Fitting a minibinder to a winged helix-turn-helix domain

How does a small helical protein hold a surface where oily side chains lie beside charged ones? It must cover the hydrocarbon without leaving a charge stranded away from water. That is the problem posed by the ArnR1-like winged helix-turn-helix domain-containing protein of Clostridium homopropionicum.

The target sequence, possibly one domain of the protein: MVTELFLNEIYNRISYLAYLYENRTSSINYDKNRISVFNFNLLIKKGYIEVYEDNENKLVTITEKGIEFILSHIEDFKKVS

The starting binder, 66 residues long: SSVLARYEGMSPEELADYLKKNEGAIRELVAAGEMTQELMDQLSNYMTEEDLDRFEEVQIEAAEAQ

Here is the predicted structure of the unmutated complex.
Amino acid sequence: MVTELFLNEIYNRISYLAYLYENRTSSINYDKNRISVFNFNLLIKKGYIEVYEDNENKLVTITEKGIEFILSHIEDFKKVS
Amino acid sequence: SSVLARYEGMSPEELADYLKKNEGAIRELVAAGEMTQELMDQLSNYMTEEDLDRFEEVQIEAAEAQ
């Protein structure tokens, strides 16, 4: 059973991935205001995002696996009842 | 905060190892209001994907039980 708190955490991760998907042609600096470190690390370990460090920058891009994940979930949420 | 004080001598890495082996301690920290976002963020650096999934599940279940 998925609890309300689990749904909120999943929504936050999907929202972040959607943001990266919309901007997938460029690398985005990590922004703690957009996602917690906990959720960020979870996405890295699941293989949905990749991180490249360039001097003081922590650049984030969505992976092919992450794109497949977000597109499947966007379709689930977009379904007309 | 008497619950977190039990682990005062542990580094975040040591605490992450302990908590993944002792899920009851996660529930106690949550019940005491001591599983802060800052602590969760620190611990996450030392957990695998499976550990993070399980940790989140236990933490959220304990929080909802409050």
């Amino acid at each position: 059973m998925v609890t309300e708190l689990f749904l909120n955490e999943i929504y936050n991760r999907i929202s972040y991935l959607a943001y990266l998907y919309e901007n997938r042609t460029s690398s985005i600096n990590y922004d703690k205001n957009r996602i917690s470190v906990f959720n960020f690390n979870l996405l890295i370990k699941k293989g949905y995002i990749e991180v490249y460090e360039d001097n003081e920058n922590k650049l984030v891009t969505i992976t092919e696996k992450g794109i497949e994940f977000i597109l499947s979930h966007i379709e689930d949420f977009k379904k007309v009842s | 905060s008497s619950v977190l004080a039990r682990y005062e001598g542990m580094s975040p890495e040591e605490l992450a190892d302990y908590l993944k082996k002792n899920e009851g301690a996660i529930r106690e920290l949550v019940a005491a209001g001591e599983m802060t976002q800052e602590l969760m963020d620190q611990l996450s650096n030392y957990m695998t994907e499976e550990d993070l999934d399980r940790f989140e599940e236990v933490q959220i279940e304990a929080a909802e039980a409050q």

Every structure here is computed, and every verdict on binding is a prediction from a modelled interface, not a measurement. Each round makes one swap in the parent, the best binder so far.

1. Which way does predicted affinity move with F55M? Prediction: downward. In the parent, F55 of binder helix 5 rests against the target's F38. Methionine is also oily, but the variant finds no reliable placement, suggesting that a flexible chain cannot replace a flat ring here.

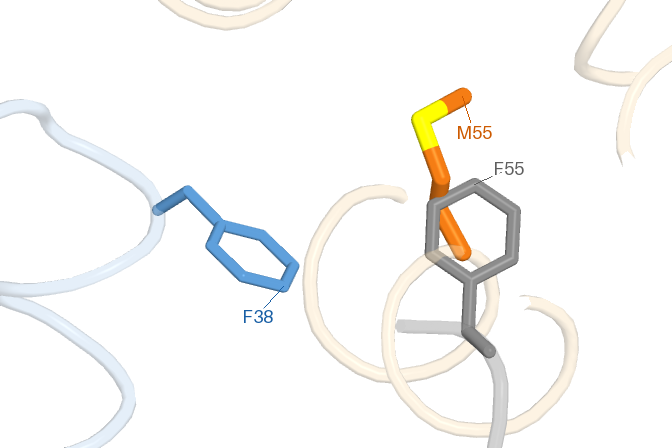
F55M beside the target's F38, with the old side chain gray, the new one orange and target residues blue. In every panel, a dashed line is a polar contact in that particular model; the text goes by what most predictions agree on, which may be fewer bonds.

2. Is N45E an upgrade or a downgrade for modelled binding? Prediction: a downgrade. N45, in binder helix 4, hydrogen-bonds to the target's N41; with glutamate, the pose becomes uncertain. A charge may be poorly tolerated where a neutral amide sat.

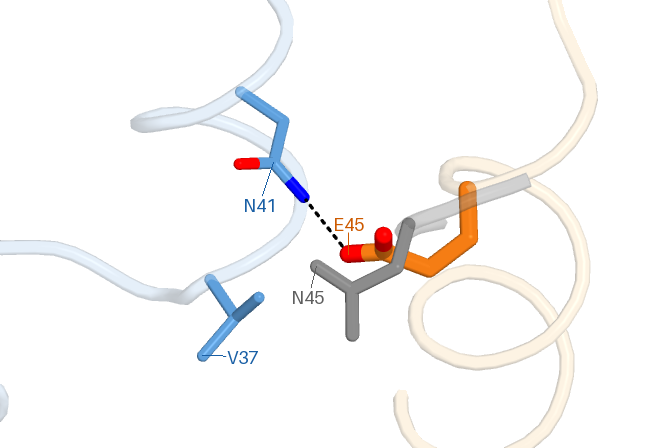
N45E with the target's V37 and N41.

3. Should we expect E56D to enhance binding? Prediction: no, it reduces it. E56 in helix 5 lies along the target's F6 and F38 and forms a salt bridge with its R13, despite the like-charged E9 nearby. Aspartate yields no dependable complex, perhaps because it keeps the charge but loses the reach.

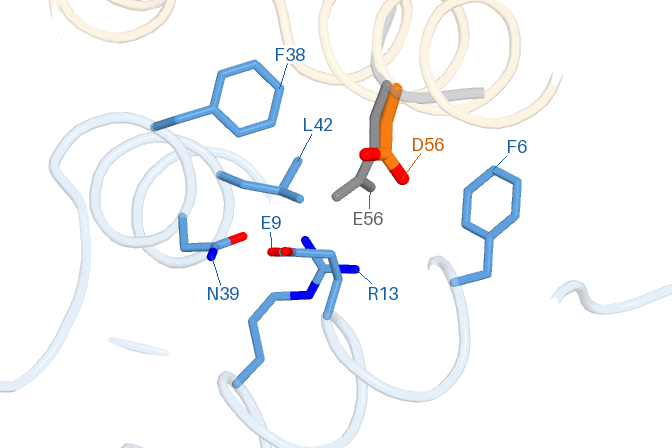
E56D laid onto the parent's pose, with target residues including F6, E9, R13 and F38.

4. Which is modelled to bind more tightly, L52R or the parent? Prediction: the parent. L52 in helix 5 nestles among the target's F38, L42 and K45. The arginine variant does not dock convincingly, plausibly because it brings positive charge into an oily patch beside a lysine.

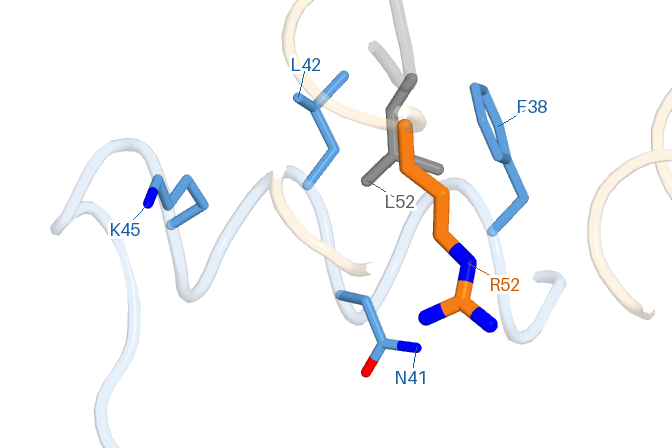
L52R with the target's F38, N41, L42 and K45.

5. Where does T48I take the computed affinity? Prediction: down. T48, in the loop between binder helices 4 and 5, only grazes the target's K45, yet isoleucine leaves the pose in doubt. So faint a contact explains little; the loop itself may prefer a polar residue.

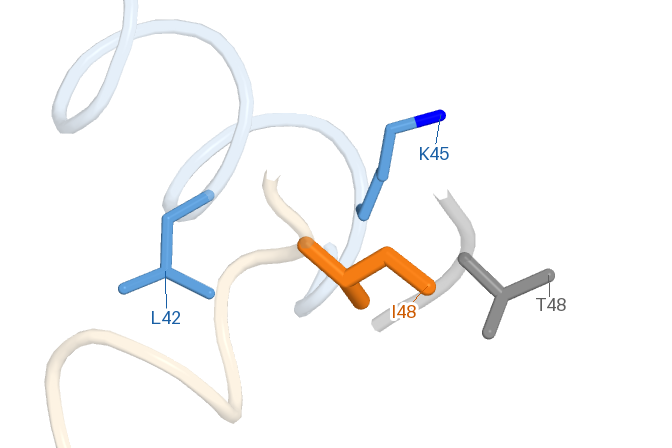
T48I laid onto the parent's pose, near the target's L42 and K45.

6. For predicted binding, is E64L a step up or down? Prediction: a step down. E64, near the end of helix 5, touches the target's L5. Leucine against leucine sounds attractive, but no trustworthy pose results. The old contact does not tell us why.

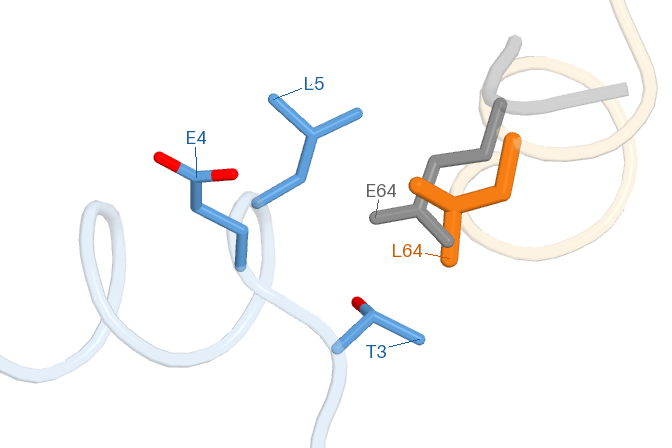
E64L laid onto the parent's pose, near the target's T3, E4 and L5.

7. Does F55H improve modelled binding? Prediction: no, it weakens it. Histidine keeps an aromatic ring where the binder meets the target's F38, but the placement becomes unreliable. Its ring is probably too small and polar to stand in for phenylalanine.

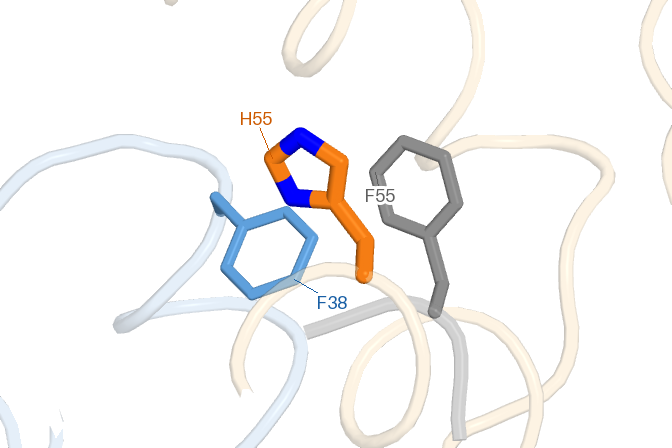
F55H laid onto the parent's pose, beside the target's F38.

8. Between E57I and the parent, which has the tighter predicted hold? Prediction: the parent does. E57 in helix 5 has no lasting contact with the target, and the variant has no settled pose, so contacts offer no explanation. One possibility is that β-branched isoleucine suits the helix less well.

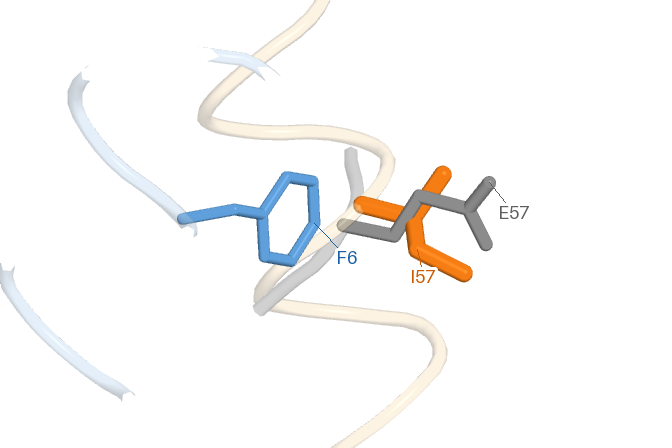
E57I laid onto the parent's pose, with the target's F6.

9. In which direction does D41E shift expected affinity? Prediction: downward. D41 in helix 4 sits against the target's V37 and hydrogen-bonds to the backbone of its F38. Glutamate gives no credible docking. A bond to backbone demands exact spacing, which an extra methylene may spoil.

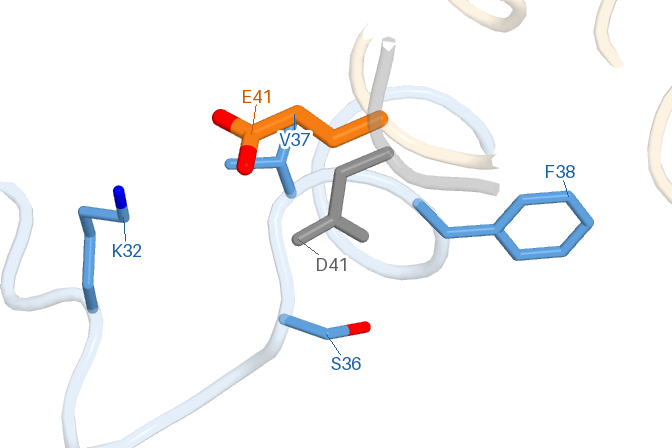
D41E laid onto the parent's pose, with the target's K32, S36, V37 and F38.

10. Is M47Y a predicted upgrade or downgrade? Prediction: a downgrade. The binder's loop residue M47 hydrogen-bonds to the target's K45 through its backbone. Tyrosine has the same backbone, yet the complex becomes uncertain, so the bulky ring may disturb the loop that presents it.

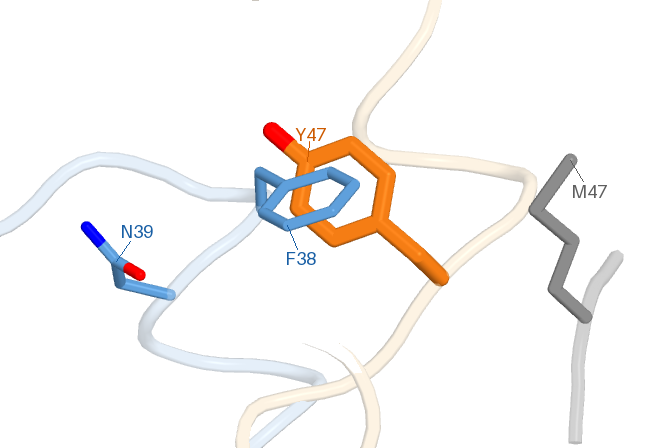
M47Y laid onto the parent's pose, with the target's F38 and N39.

11. Is F55Q computed to strengthen binding? Prediction: no, it reduces it. Glutamine offers the target's F38 a polar amide in place of a ring, and no firm pose emerges. Taken with methionine and histidine, this suggests that the position needs both flatness and hydrophobicity.

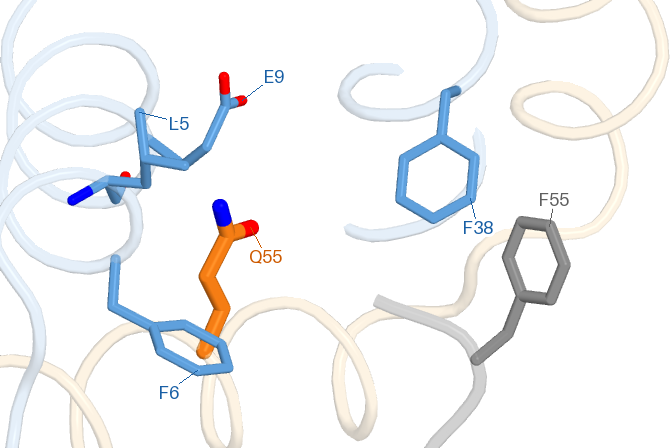
F55Q laid onto the parent's pose, with the target's L5, F6, E9 and F38.

12. Which should bind more tightly, N45Y or the parent? Prediction: the N45Y variant. The hydrogen bond to the target's N41 gives way to a tyrosine lying against V37 and N41, and the binder's backbone at both 44 and 45 now hydrogen-bonds to the target's K45. A broad, neutral ring seems to cover this surface better than asparagine or glutamate. N45Y is carried forward.

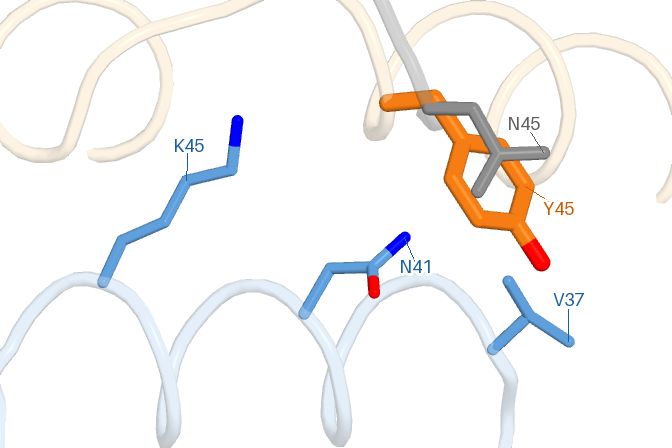
N45Y with the target's V37, N41 and K45.

13. How does predicted affinity respond to L52Y? Prediction: it falls sharply. Leucine's fit among the target's F38, L42 and K45 is replaced by no believable pose. Arginine and tyrosine are both larger and more polar, so this space probably calls for a compact hydrocarbon.

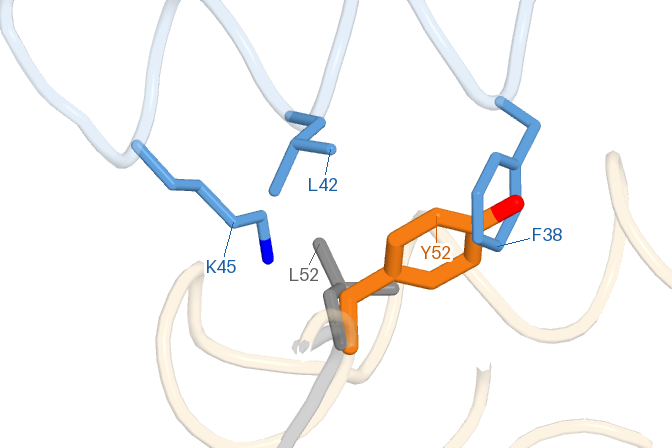
L52Y laid onto the parent's pose, with the target's F38, L42 and K45.

14. Is S44Y an upgrade or a downgrade in computed binding? Prediction: a large downgrade. S44 in helix 4 touches the target's F38 and hydrogen-bonds to N41 and, through its backbone, K45. The variant cannot be placed with assurance; so close an approach likely leaves no room for a ring.

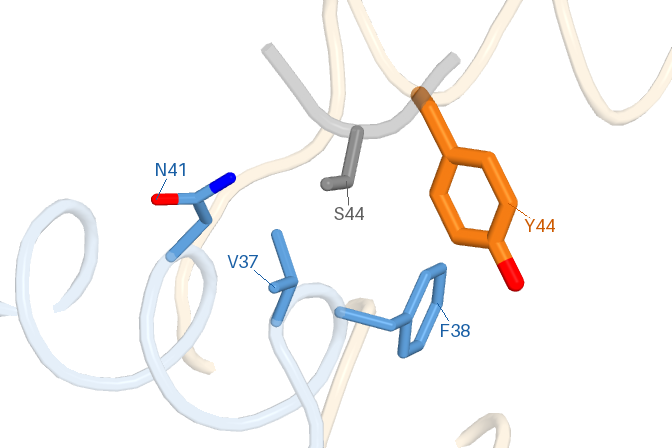
S44Y laid onto the parent's pose, with the target's V37, F38 and N41.

15. Does E8K enhance expected binding? Prediction: no, it is about the same. Neither glutamate nor lysine at this early binder loop position keeps any contact with the target, which is presumably why reversing the charge matters little. The parent stays.

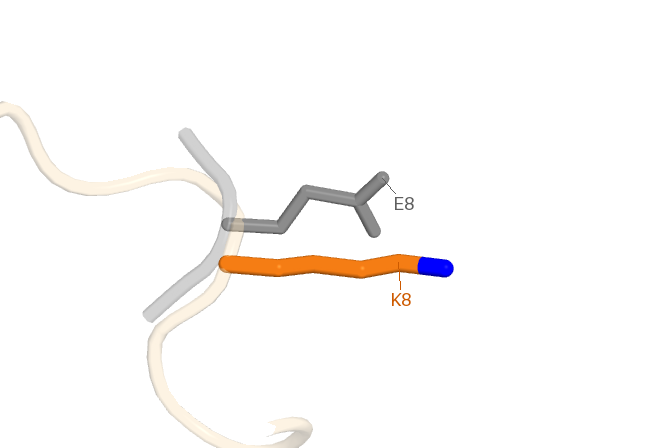
E8K, with no target residue close enough to be drawn.

16. Set T48N against the parent: which has the stronger modelled binding? Prediction: the T48N variant. Asparagine just brushes the target's K45, as threonine did, so contacts do not explain the gain. Given the isoleucine result, a polar residue without β-branching may suit this loop. T48N joins the parent.

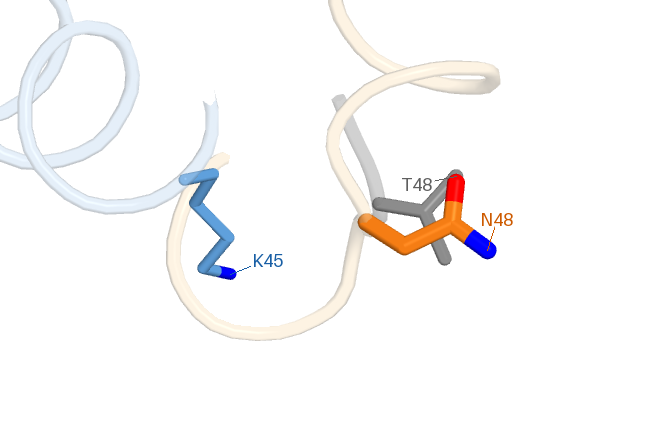
T48N near the target's K45.

17. Which way does E49L move predicted affinity? Prediction: steeply downward. E49 in helix 5 lies against the target's K45 and K46, and in the starting design it also forms a salt bridge with K46. Leucine leaves the docking unresolved, probably because these lysines favor an acidic neighbor.

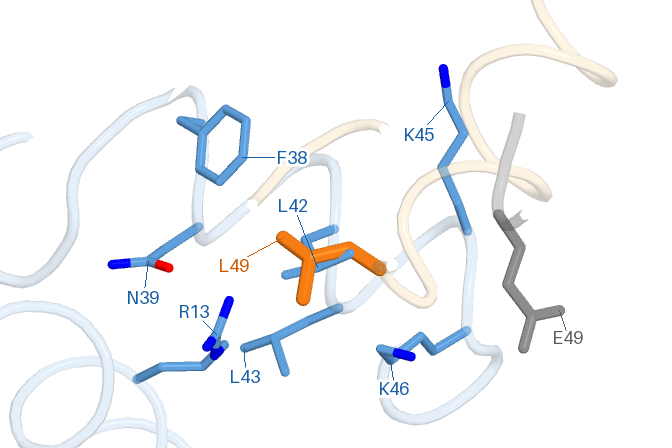
E49L laid onto the parent's pose, with target residues including L42, K45 and K46.

18. For modelled binding, is I60L an upgrade or a downgrade? Prediction: an upgrade. In the current parent, I60 of helix 5 meets the target's F6; leucine meets L5 as well. Moving the branch outward may improve the fit, and leucine also favors helices. I60L is kept.

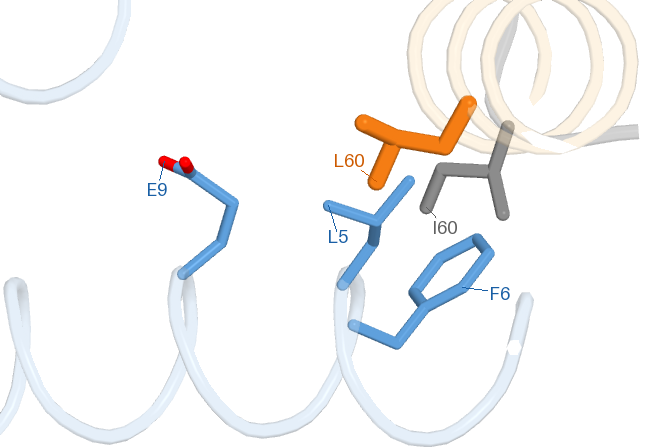
I60L with the target's L5, F6 and E9, the old binder laid onto the new pose.

19. Is Q59M expected to enhance binding? Prediction: yes, it does. Q59 in helix 5 has no persistent target contact, whereas methionine leans on the target's F6, and the binder's L60 now reaches the target's L7. A nonpolar chain of similar length appears to extend the hydrophobic contact. Q59M is kept.

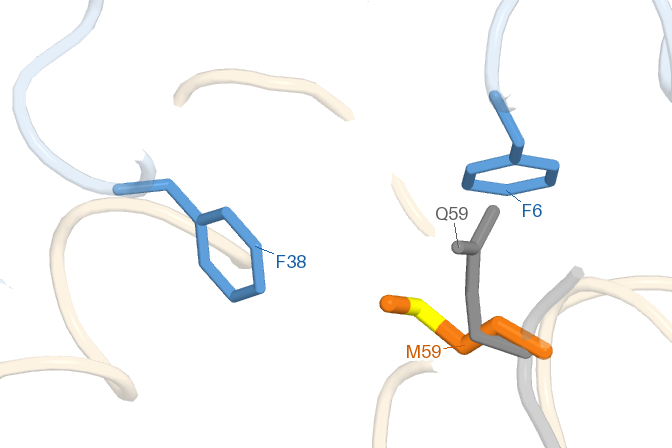
Q59M with the target's F6 and F38, the old binder laid onto the new pose.

The best design overall is N45Y+T48N+I60L+Q59M, with a confidently modelled interface and predicted binding far better than the start's.

Its sequence: SSVLARYEGMSPEELADYLKKNEGAIRELVAAGEMTQELMDQLSYYMNEEDLDRFEEVMLEAAEAQ

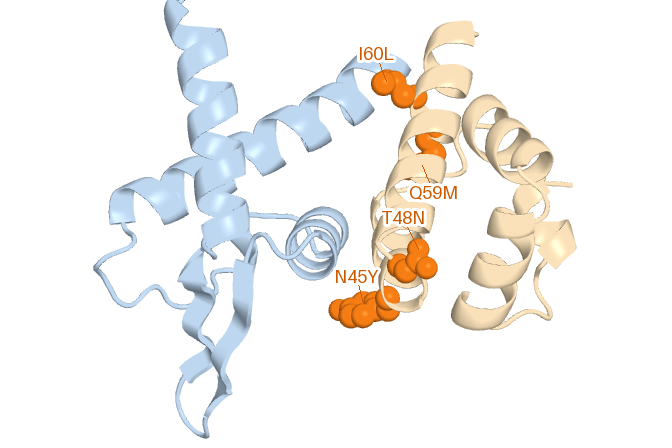
The final complex, with the target pale blue, the binder pale orange and side chains that differ from the start as orange spheres.

So what does this target want? The predictions favor hydrophobic cover for its F38, L42, F6 and L7. On the binder, that means phenylalanine at 55 against F38, leucine at 52 against F38 and L42, methionine at 59 against F6 and leucine at 60 against L7. The binder's V30, M40 and A63 also meet F6, though no round tests them.

Along the target's V37 to K45, the predictions favor a short aspartate at binder position 41, a small serine at 44 and a tyrosine at 45, with the backbone at 44, 45 and 47 available to bond to K45. The binder loop fares best with methionine at 47 and asparagine at 48. Acids answer the target's positive charges: E49 and the untested D53 pair with K46, and the full length of E56 reaches R13. At the binder's tip, the backbone of A63 and E64 bonds to the target's T3.

The predictions disfavor bulkier residues at binder positions 44, 47 and 52, an acid at 45, isoleucine at 48, changes of acid length at 41 and 56, and loss of the phenyl ring at 55. They also warn against adding hydrocarbon indiscriminately: replacing glutamate with an oily residue at 49, 57 or 64 lowers predicted binding each time.